# Antibody Fv design against a Chloroflexota glutaredoxin family protein

The target is a glutaredoxin family protein from Chloroflexota.

Target sequence: MATQTKTIVLYTKKENCPDCEVAKRFLADHNIGYESKDVVENRDYMLELVQNYRSMSVPTLVVDGQAVIGFKKDEYEELLGL

Starting Fv, numbered sequentially along each chain: VH: QVQLVQSGAEVKKPGSSVKVSCKASGGSISKNLNSWVRQAPGQGLEWMGWIFGNFRSSNYAQKFQGRVIITADESSNTAYMELNSLKSEDTAVYYCAKTSYKRDPENPNRRTMYIEIWGQGTMVTVSS VL: DIVLTQTPLSLPVSLGDQASISCRSSQSLVDSNGNNELHWYLQKPGQSPKLLIYKISNRASGVPDRFSGSGSGTDFTLKISRVEAEDLGVYFCSQIRSGLRWTFGAGTKLELK

A model of the two together, with the target as the first chain:
């Protein structure tokens, strides 16, 4: 059986992030598996987000090490092959 | 334009505490690292810590861990640095500062981080 | 934490001189993601620091082209091709690589002979 060929992470938070909910719905609607990393619940995820991707915003989608800061439908589609 | 305006100078006795305010205008205090840096008379810059209000995260330099508390109040768009158990060597100008991150000019898929905006500084004098 | 060592600590000059200031880090500033960031600030007497050079060689807005920055890894240099009176003050290098912990060099005072 084929394995997932892309590493997909969504940096997120639960409160006061309507675009996080939009990003999660987009990924669910396209049946995209991903690891969710909550930057408020886990400080190490916040450090990863800022140190590795120089992002101070959620949502941030990372696909095979390439980041999209904020929800940007066209960029999500491009990186995910949709 | 973003500006950071700090509270006025303070004179404190050893063993007391000081709380310096930093009000932002033209941008949110919580959407970036709000950093605090001090400078003793005739000396260099010493980072104390930062707060990232939107992610409810803070980080303190080891030297100040346990003595410094940095907070942010989004409703007033103001950050605060409180330093406890003051000693004479805490006499310094205290700066708040805003980190900017912008597109890397050499790699447009990356951002670079630096302190771009500094408050005017708050002199805190600790003397008996 | 990463230690930044500046040399010289004091640099007496005449107006029109070239000036060169060194900053050396205790470990490479290149991380596993290729980030290599060192910044320079100028603090004029009685003022807050102001950004001069970001990410090694990029001049901040309004900074004249007589200022240039270079270096990589652990060794970084700020140069001023012709010193003017407005350039006098203290220059600091700075980085924020590991753990998002800012560190600064001790400063180099550029002053008239």

All structures and binding outcomes here are computed predictions, with no experimental measurements behind them.

## Heavy Phe55Ile

Heavy Phe55, in CDR-H2, sits among target Val39, Met46, Leu49, Met56, Ser57 and Val58. With Phe55Ile, predicted binding comes out far weaker than for the starting Fv, which remains the working design. The variant has no reliable pose. Isoleucine is still hydrophobic, so its shorter, beta-branched shape is the likely problem in this pocket.

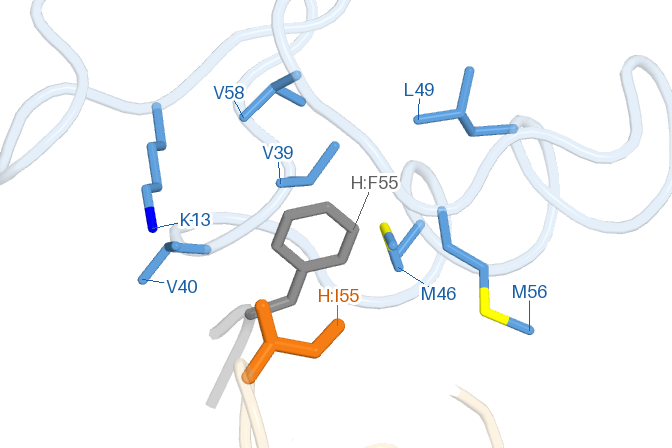
Heavy Phe55Ile near target Val39, Met46, Leu49 and Met56, with the old side chain gray, the new one orange and target residues blue. These views use one predicted model apiece and draw its polar contacts as dashes; a bond that most other predictions lack is treated as absent in the text.

## Light Leu100Phe

Light Leu100, in CDR-L3, rests on target Leu47, Val50 and Gln51, and its backbone hydrogen-bonds to Gln51. Applied to the working design, Leu100Phe is predicted to disfavor binding and is dropped. No dependable pose emerges, but a rigid ring may fit this helical surface less well than leucine.

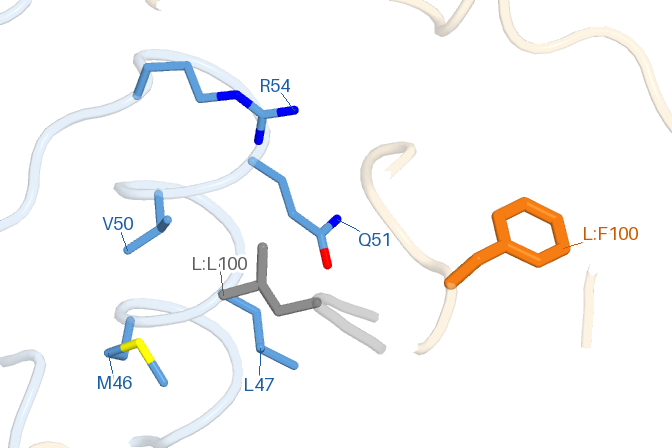
Light Leu100Phe, overlaid on the earlier design's pose, near target Leu47, Val50 and Gln51.

## Light Asn33Lys

Light Asn33, in CDR-L1, touches and hydrogen-bonds to target Asn52. Computed affinity following Asn33Lys turns out essentially unchanged, and asparagine stays. The lysine only grazes target Asn52 and Tyr53, which suggests that the lost hydrogen bond contributes little.

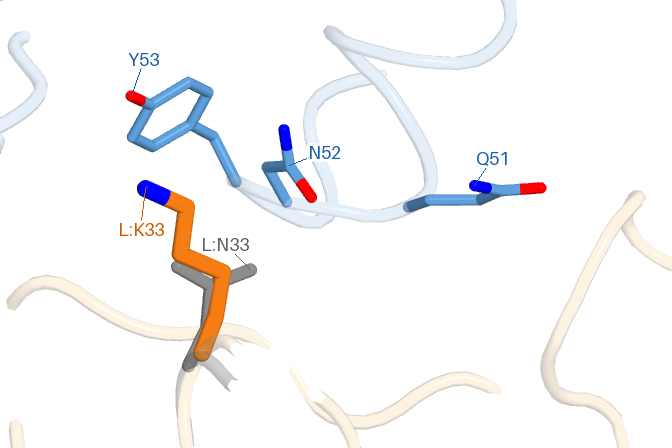
Light Asn33Lys beside target Gln51, Asn52 and Tyr53.

## Heavy Leu33Ile/light Gly99Glu

Heavy Leu33, in CDR-H1, brushes target Met56, while the backbone of light Gly99, in CDR-L3, hydrogen-bonds to target Gln51. In the presence of both edits, modelled binding appears unaffected, and neither is kept. Heavy Ile33 packs against Met56 and heavy Phe55 reaches target Lys13, but light Glu99 loses the hydrogen bond and only skims target Leu47 and Gln51. These changes may offset each other or simply be small.

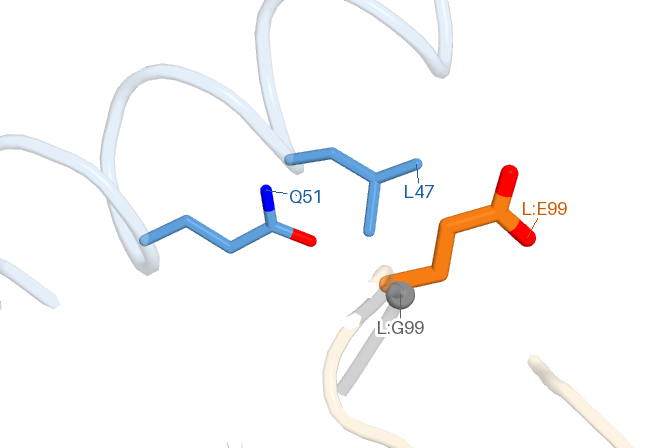
Light Gly99Glu beside target Leu47 and Gln51.

## Heavy Phe55Thr/light Gly99Gln

Heavy Phe55 fills the pocket around target Val39 and Leu49, and light Gly99 bonds through its backbone to target Gln51. Against the working design, the pair is predicted to leave the Fv a far poorer binder and is discarded. The variant cannot be placed with confidence. Neither edit is isolated, but small, beta-branched threonine is the likelier cause, given the result for heavy Phe55Ile.

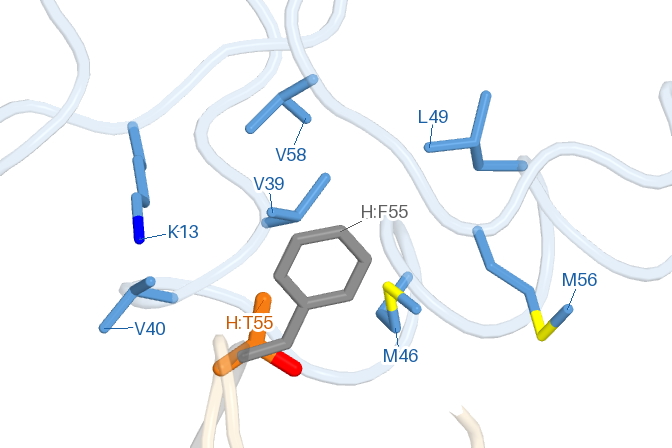
Heavy Phe55Thr among target Val39, Met46, Leu49 and Met56.

## Heavy Asn54Trp/Phe55Met

Heavy Asn54 makes a backbone hydrogen bond to target Lys13, next to the pocket holding heavy Phe55. With Asn54Trp/Phe55Met, predicted binding comes out about equal to that of the working design, which stands. Met55 retains the ring's contacts except target Val58, while Trp54 lies against target Lys13, Ser57 and Val58. Long, flexible methionine plausibly reaches where isoleucine cannot, though the tryptophan may be compensating for a loss.

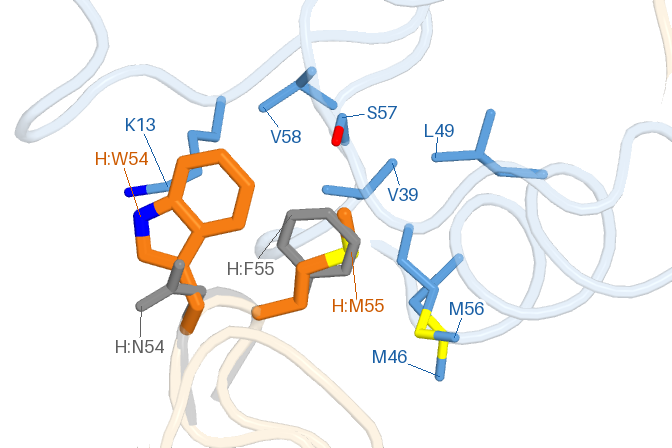
Heavy Asn54Trp/Phe55Met with target Lys13, Val39, Met46, Leu49 and Val58.

## Heavy Leu33Ile

Heavy Leu33, in marginal contact with target Met56, now changes alone. Applied to the working design, Leu33Ile is computed to be binding-neutral and is not retained. Isoleucine again meets Met56 and heavy Phe55 gains target Lys13, while light Asn35 loses its hydrogen bond to the target Gln51 backbone. The matching outcome implies that light Gly99Glu has little effect in the earlier pair.

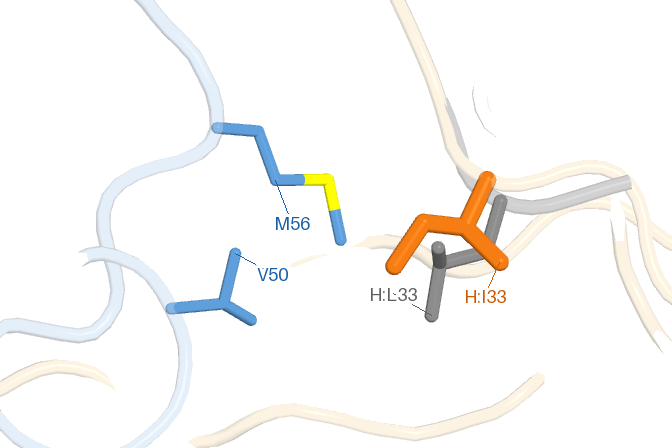
Heavy Leu33Ile near target Val50 and Met56.

## Heavy Phe55Thr/light Glu37Ala

Heavy Phe55 occupies the target's hydrophobic pocket, and light Glu37, in CDR-L1, forms a salt bridge with target Arg54. Predicted affinity following the two edits turns out far lower, so both are dropped. There is no trustworthy pose to inspect. Threonine in the pocket could account for the fall, leaving the value of the salt bridge unresolved.

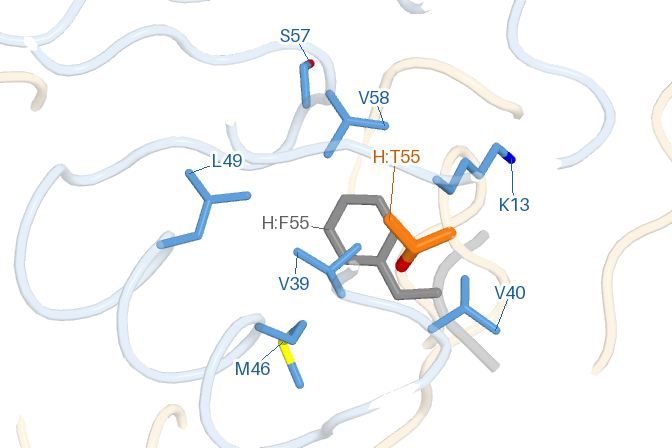
Heavy Phe55Thr among target Val39, Met46, Leu49 and Val58.

## Light Leu100Arg

Light Leu100 covers Leu47, Val50 and Gln51 on the target helix. In the presence of Leu100Arg, modelled binding appears diminished, and leucine stays. The variant's placement is uncertain, but a charged group probably suits this largely nonpolar patch poorly. Phenylalanine and arginine are both larger than leucine, so size may explain both results.

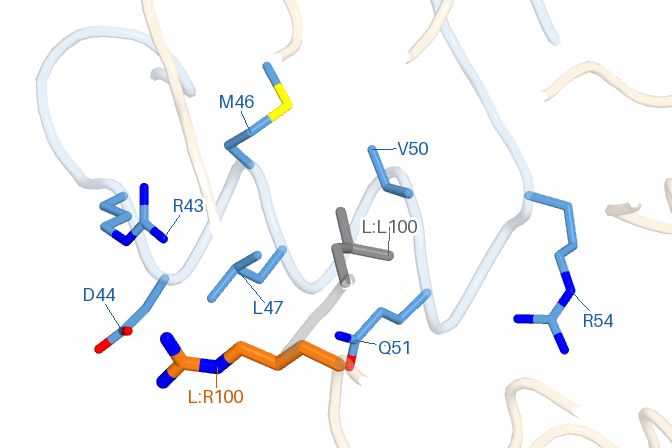
Light Leu100Arg near target Leu47, Val50, Gln51 and Arg54.

## Heavy Phe52Met

Heavy Phe52, in CDR-H2, leans on target Met56. Phe52Met is predicted to leave the Fv about as good a binder as the working design and is not adopted. Methionine keeps that contact, although heavy Met113 loses Met56 and light Asn35 loses its bond to target Gln51. A sizeable nonpolar side chain seems sufficient here, even without a ring.

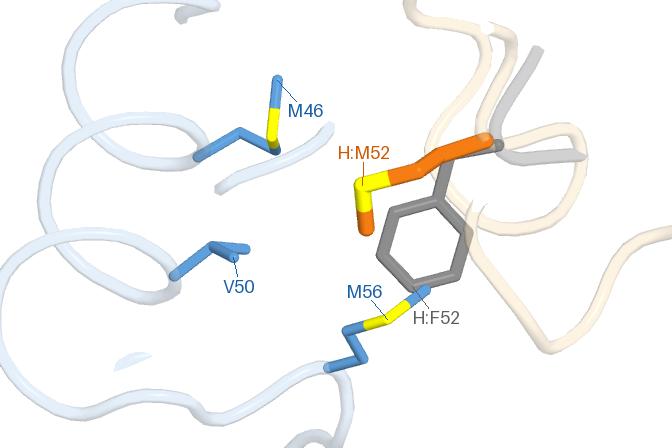
Heavy Phe52Met beside target Met46, Val50 and Met56.

## Heavy Tyr101Leu

Heavy Tyr101, in CDR-H3, packs against target Met56 and hydrogen-bonds to its backbone. With Tyr101Leu, predicted binding comes out stronger, and this variant becomes the working design. Leucine gives up the hydrogen bond but contacts Arg54, Ser55 and Met56 along the target loop. Heavy Phe52 also gains target Met46, and heavy Phe55 gains target Lys13. The smaller side chain may let the surfaces settle together, with broader packing outweighing one polar bond.

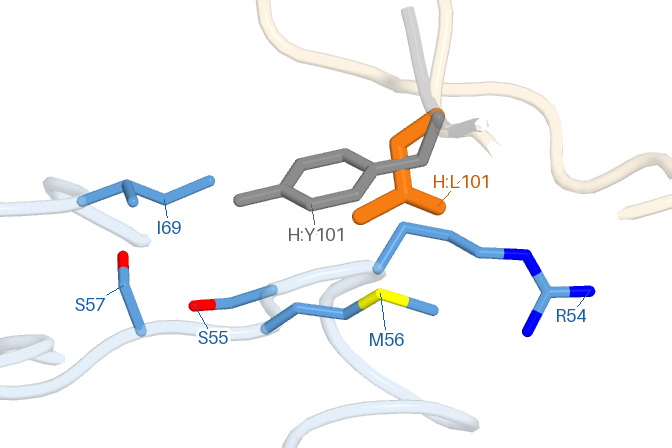
Heavy Tyr101Leu with target Arg54, Ser55, Met56 and Ile69.

## Heavy Asn59Ser

Heavy Asn59, in CDR-H2, lies against target Arg43 and hydrogen-bonds to it. Applied to the working design, Asn59Ser is binding-neutral in the prediction and is left out. Serine scarcely reaches Arg43. The bond may be dispensable because neighboring CDR-H2 residues also engage that arginine.

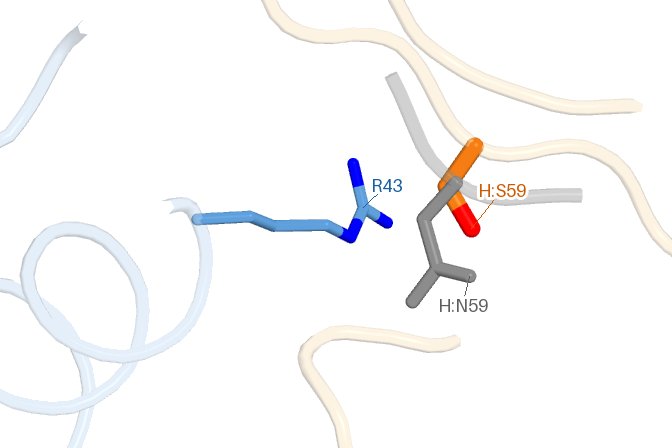
Heavy Asn59Ser beside target Arg43.

## Heavy Phe52Leu/Arg111His

Heavy Phe52 now touches target Met46 and Met56, and heavy Arg111, in CDR-H3, rests on Ile69 in a target strand. Computed affinity following Phe52Leu/Arg111His turns out about the same, and neither edit is kept. Leu52 holds only Met56, and His111 just brushes target Arg54 and Ile69. Heavy Phe55 loses target Lys13, and heavy Met113 loses Met56. These lost contacts appear to be of secondary importance.

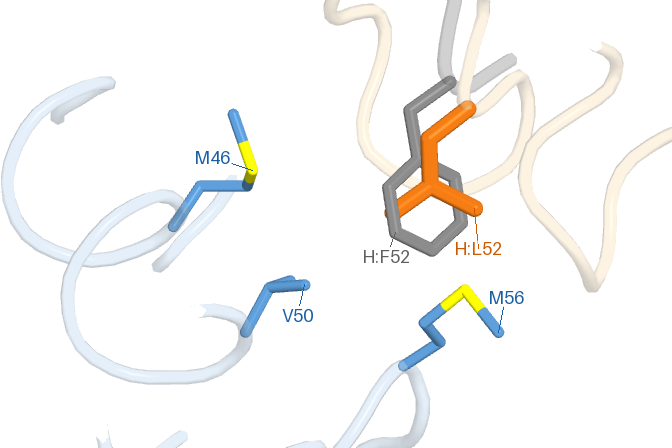
Heavy Phe52Leu near target Met46, Val50 and Met56.

## Heavy Phe55Val/Thr99Ile

Heavy Phe55 spans the pocket and target Lys13, while heavy Thr99, in CDR-H3, touches target Met56. In the presence of Phe55Val/Thr99Ile, modelled binding appears greatly diminished, and the pair is rejected. Val55 reaches only target Val39, Val40 and Met46, and Ile99 hardly meets Met56. Heavy Trp50 loses Met46, and heavy Arg56 loses both Val40 and its salt bridge to target Glu15. A short, branched residue again seems to underfill the pocket, though Thr99Ile may contribute.

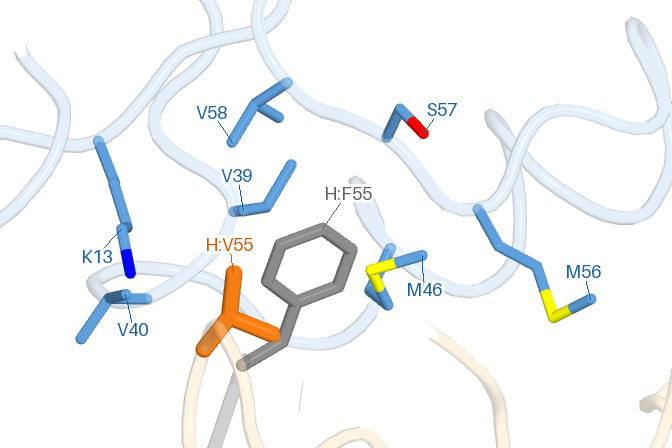
Heavy Phe55Val among target Val39, Val40, Met46 and Met56.

## Heavy Met113Val/light Asn33Tyr

Heavy Met113, in CDR-H3, contacts target Val50, Arg54 and Met56, and light Asn33 bonds to target Asn52. Against the working design, the pair is predicted to leave binding essentially unchanged and is not carried forward. Val113 keeps only Arg54, Tyr33 preserves both packing and hydrogen bonding with Asn52, and light Asn35 picks up Arg54. A smaller hydrophobic residue seems tolerable at heavy 113, at least alongside this tyrosine.

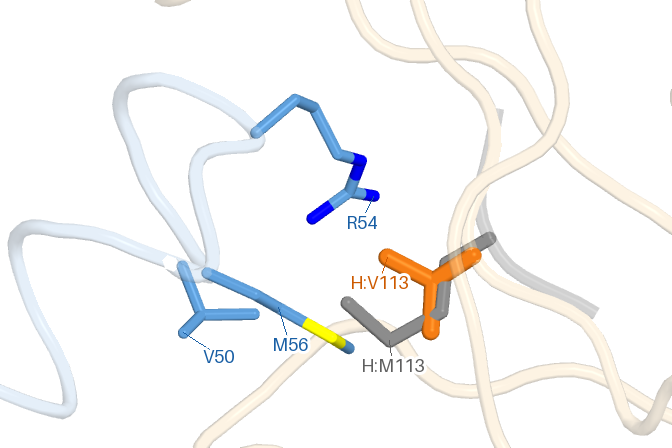
Heavy Met113Val beside target Val50, Arg54 and Met56.

## Heavy Phe52Ser/Ser58Gly

Heavy Phe52 bridges target Met46 and Met56, and the backbone of heavy Ser58 hydrogen-bonds to target Arg43. With Phe52Ser/Ser58Gly, predicted binding comes out weaker than for the working design, which stands. Gly58 keeps the bond, but Ser52 makes no lasting contact. Heavy Phe55 loses target Lys13 and heavy Arg56 loses target Glu15 and Val40, while heavy Asn54 gains a bond to Lys13 and heavy Asn59 meets target Leu47. Lost nonpolar cover over the methionines is a likely cause, although glycine may also loosen the loop.

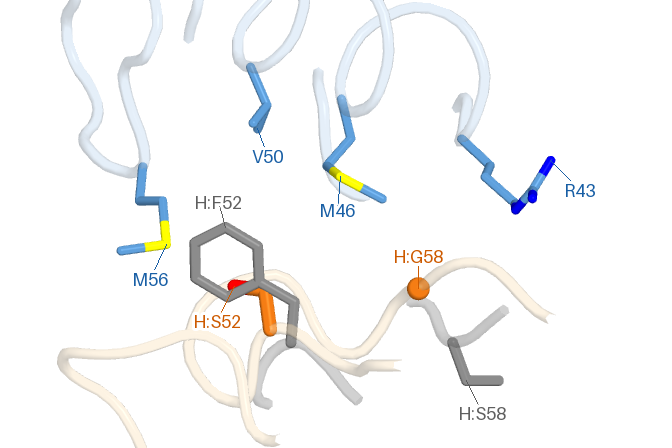
Heavy Phe52Ser/Ser58Gly with target Arg43, Met46, Val50 and Met56.

## Heavy Asn54Leu/Ser57Tyr

In CDR-H2, heavy Asn54 bonds through its backbone to target Lys13, and heavy Ser57 hydrogen-bonds to target Arg43. Applied to the working design, Asn54Leu/Ser57Tyr is predicted to favor binding, and both edits are carried forward. Tyr57 hydrogen-bonds to the backbone of target Val39, Val40 and Arg43 and packs against Val40, Arg43 and Met46. Leu54 only grazes target Lys13 and Met56. Heavy Phe55 gives up Met46 and Met56, and heavy Arg56 loses its salt bridge to target Glu15. Tyrosine, offering both a broad ring and a far-reaching hydroxyl, may outweigh those losses, but no variant separates the two edits.

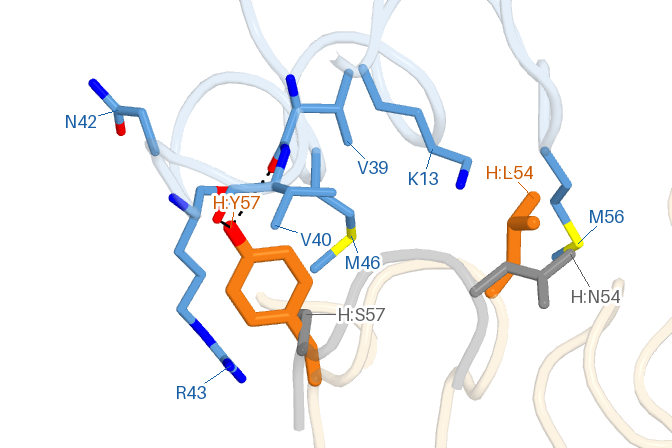
Heavy Asn54Leu/Ser57Tyr with target Lys13, Val39, Val40, Arg43 and Met46.

## Heavy Thr99Val/Met113Pro

Heavy Thr99 and Met113 both touch target Met56, and Met113 also covers target Val50 and Arg54. Predicted affinity following Thr99Val/Met113Pro turns out far lower, and the working design stands. Only faint contacts remain, from Val99 to Met56 and from Pro113 to Arg54. Heavy Leu54 gains target Lys13, and heavy Phe55 trades target Ser57 for Met46. Proline may distort CDR-H3, or the threonine hydroxyl may matter, since both variants lacking it fare badly.

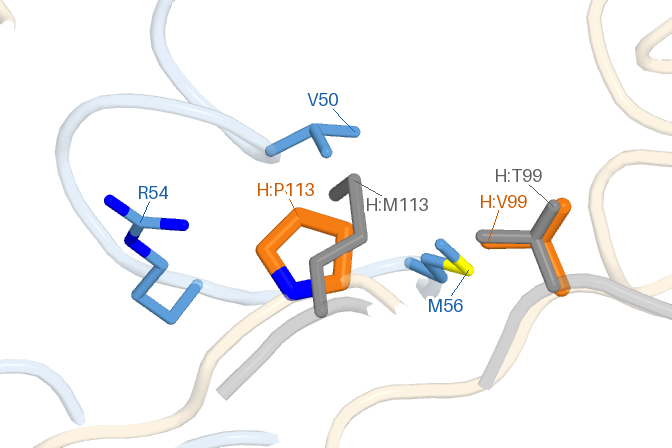
Heavy Thr99Val/Met113Pro near target Val50, Arg54 and Met56.

## Heavy Asn54Leu/Ser57Tyr/Tyr101Leu

The best design overall combines these three heavy-chain edits with the original light chain. It is predicted to bind far better than the starting Fv, and its interface is modelled with moderate confidence.

Final sequence: VH: QVQLVQSGAEVKKPGSSVKVSCKASGGSISKNLNSWVRQAPGQGLEWMGWIFGLFRYSNYAQKFQGRVIITADESSNTAYMELNSLKSEDTAVYYCAKTSLKRDPENPNRRTMYIEIWGQGTMVTVSS VL: DIVLTQTPLSLPVSLGDQASISCRSSQSLVDSNGNNELHWYLQKPGQSPKLLIYKISNRASGVPDRFSGSGSGTDFTLKISRVEAEDLGVYFCSQIRSGLRWTFGAGTKLELK

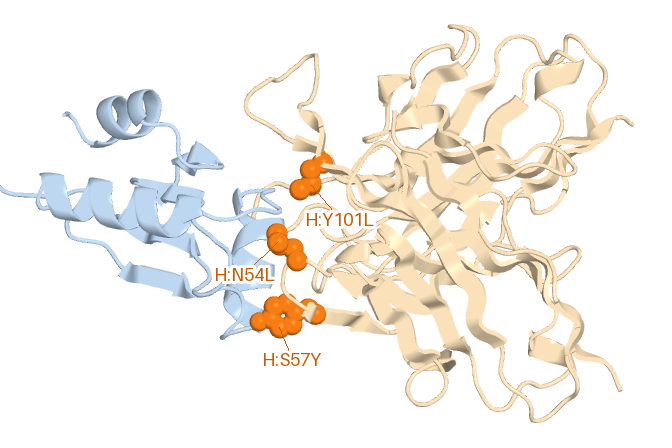
The final complex, with the target pale blue, the binder pale orange and the side chains that differ from the start as orange spheres.

## What this target wants from a binder

The predictions favor well-fitted nonpolar packing on the target helix around Met46 and Val50 and on the loop around Met56. Heavy 55 appears to be the anchor and calls for phenylalanine, with methionine tolerated alongside heavy Trp54. Heavy 52 accepts phenylalanine, methionine or leucine. Leucine is preferred at light 100 and at heavy 101, the only improvement traced to a single edit. Heavy Tyr57, which reaches the target backbone, is favored together with heavy Leu54.

The predictions are largely indifferent to the hydrogen bonds from light Asn33 and heavy Asn59. They argue against short, beta-branched residues at heavy 55 and against phenylalanine or arginine at light 100. Serine at heavy 52, proline at heavy 113 and replacement of heavy Thr99 also look risky, though each is seen only in a paired variant.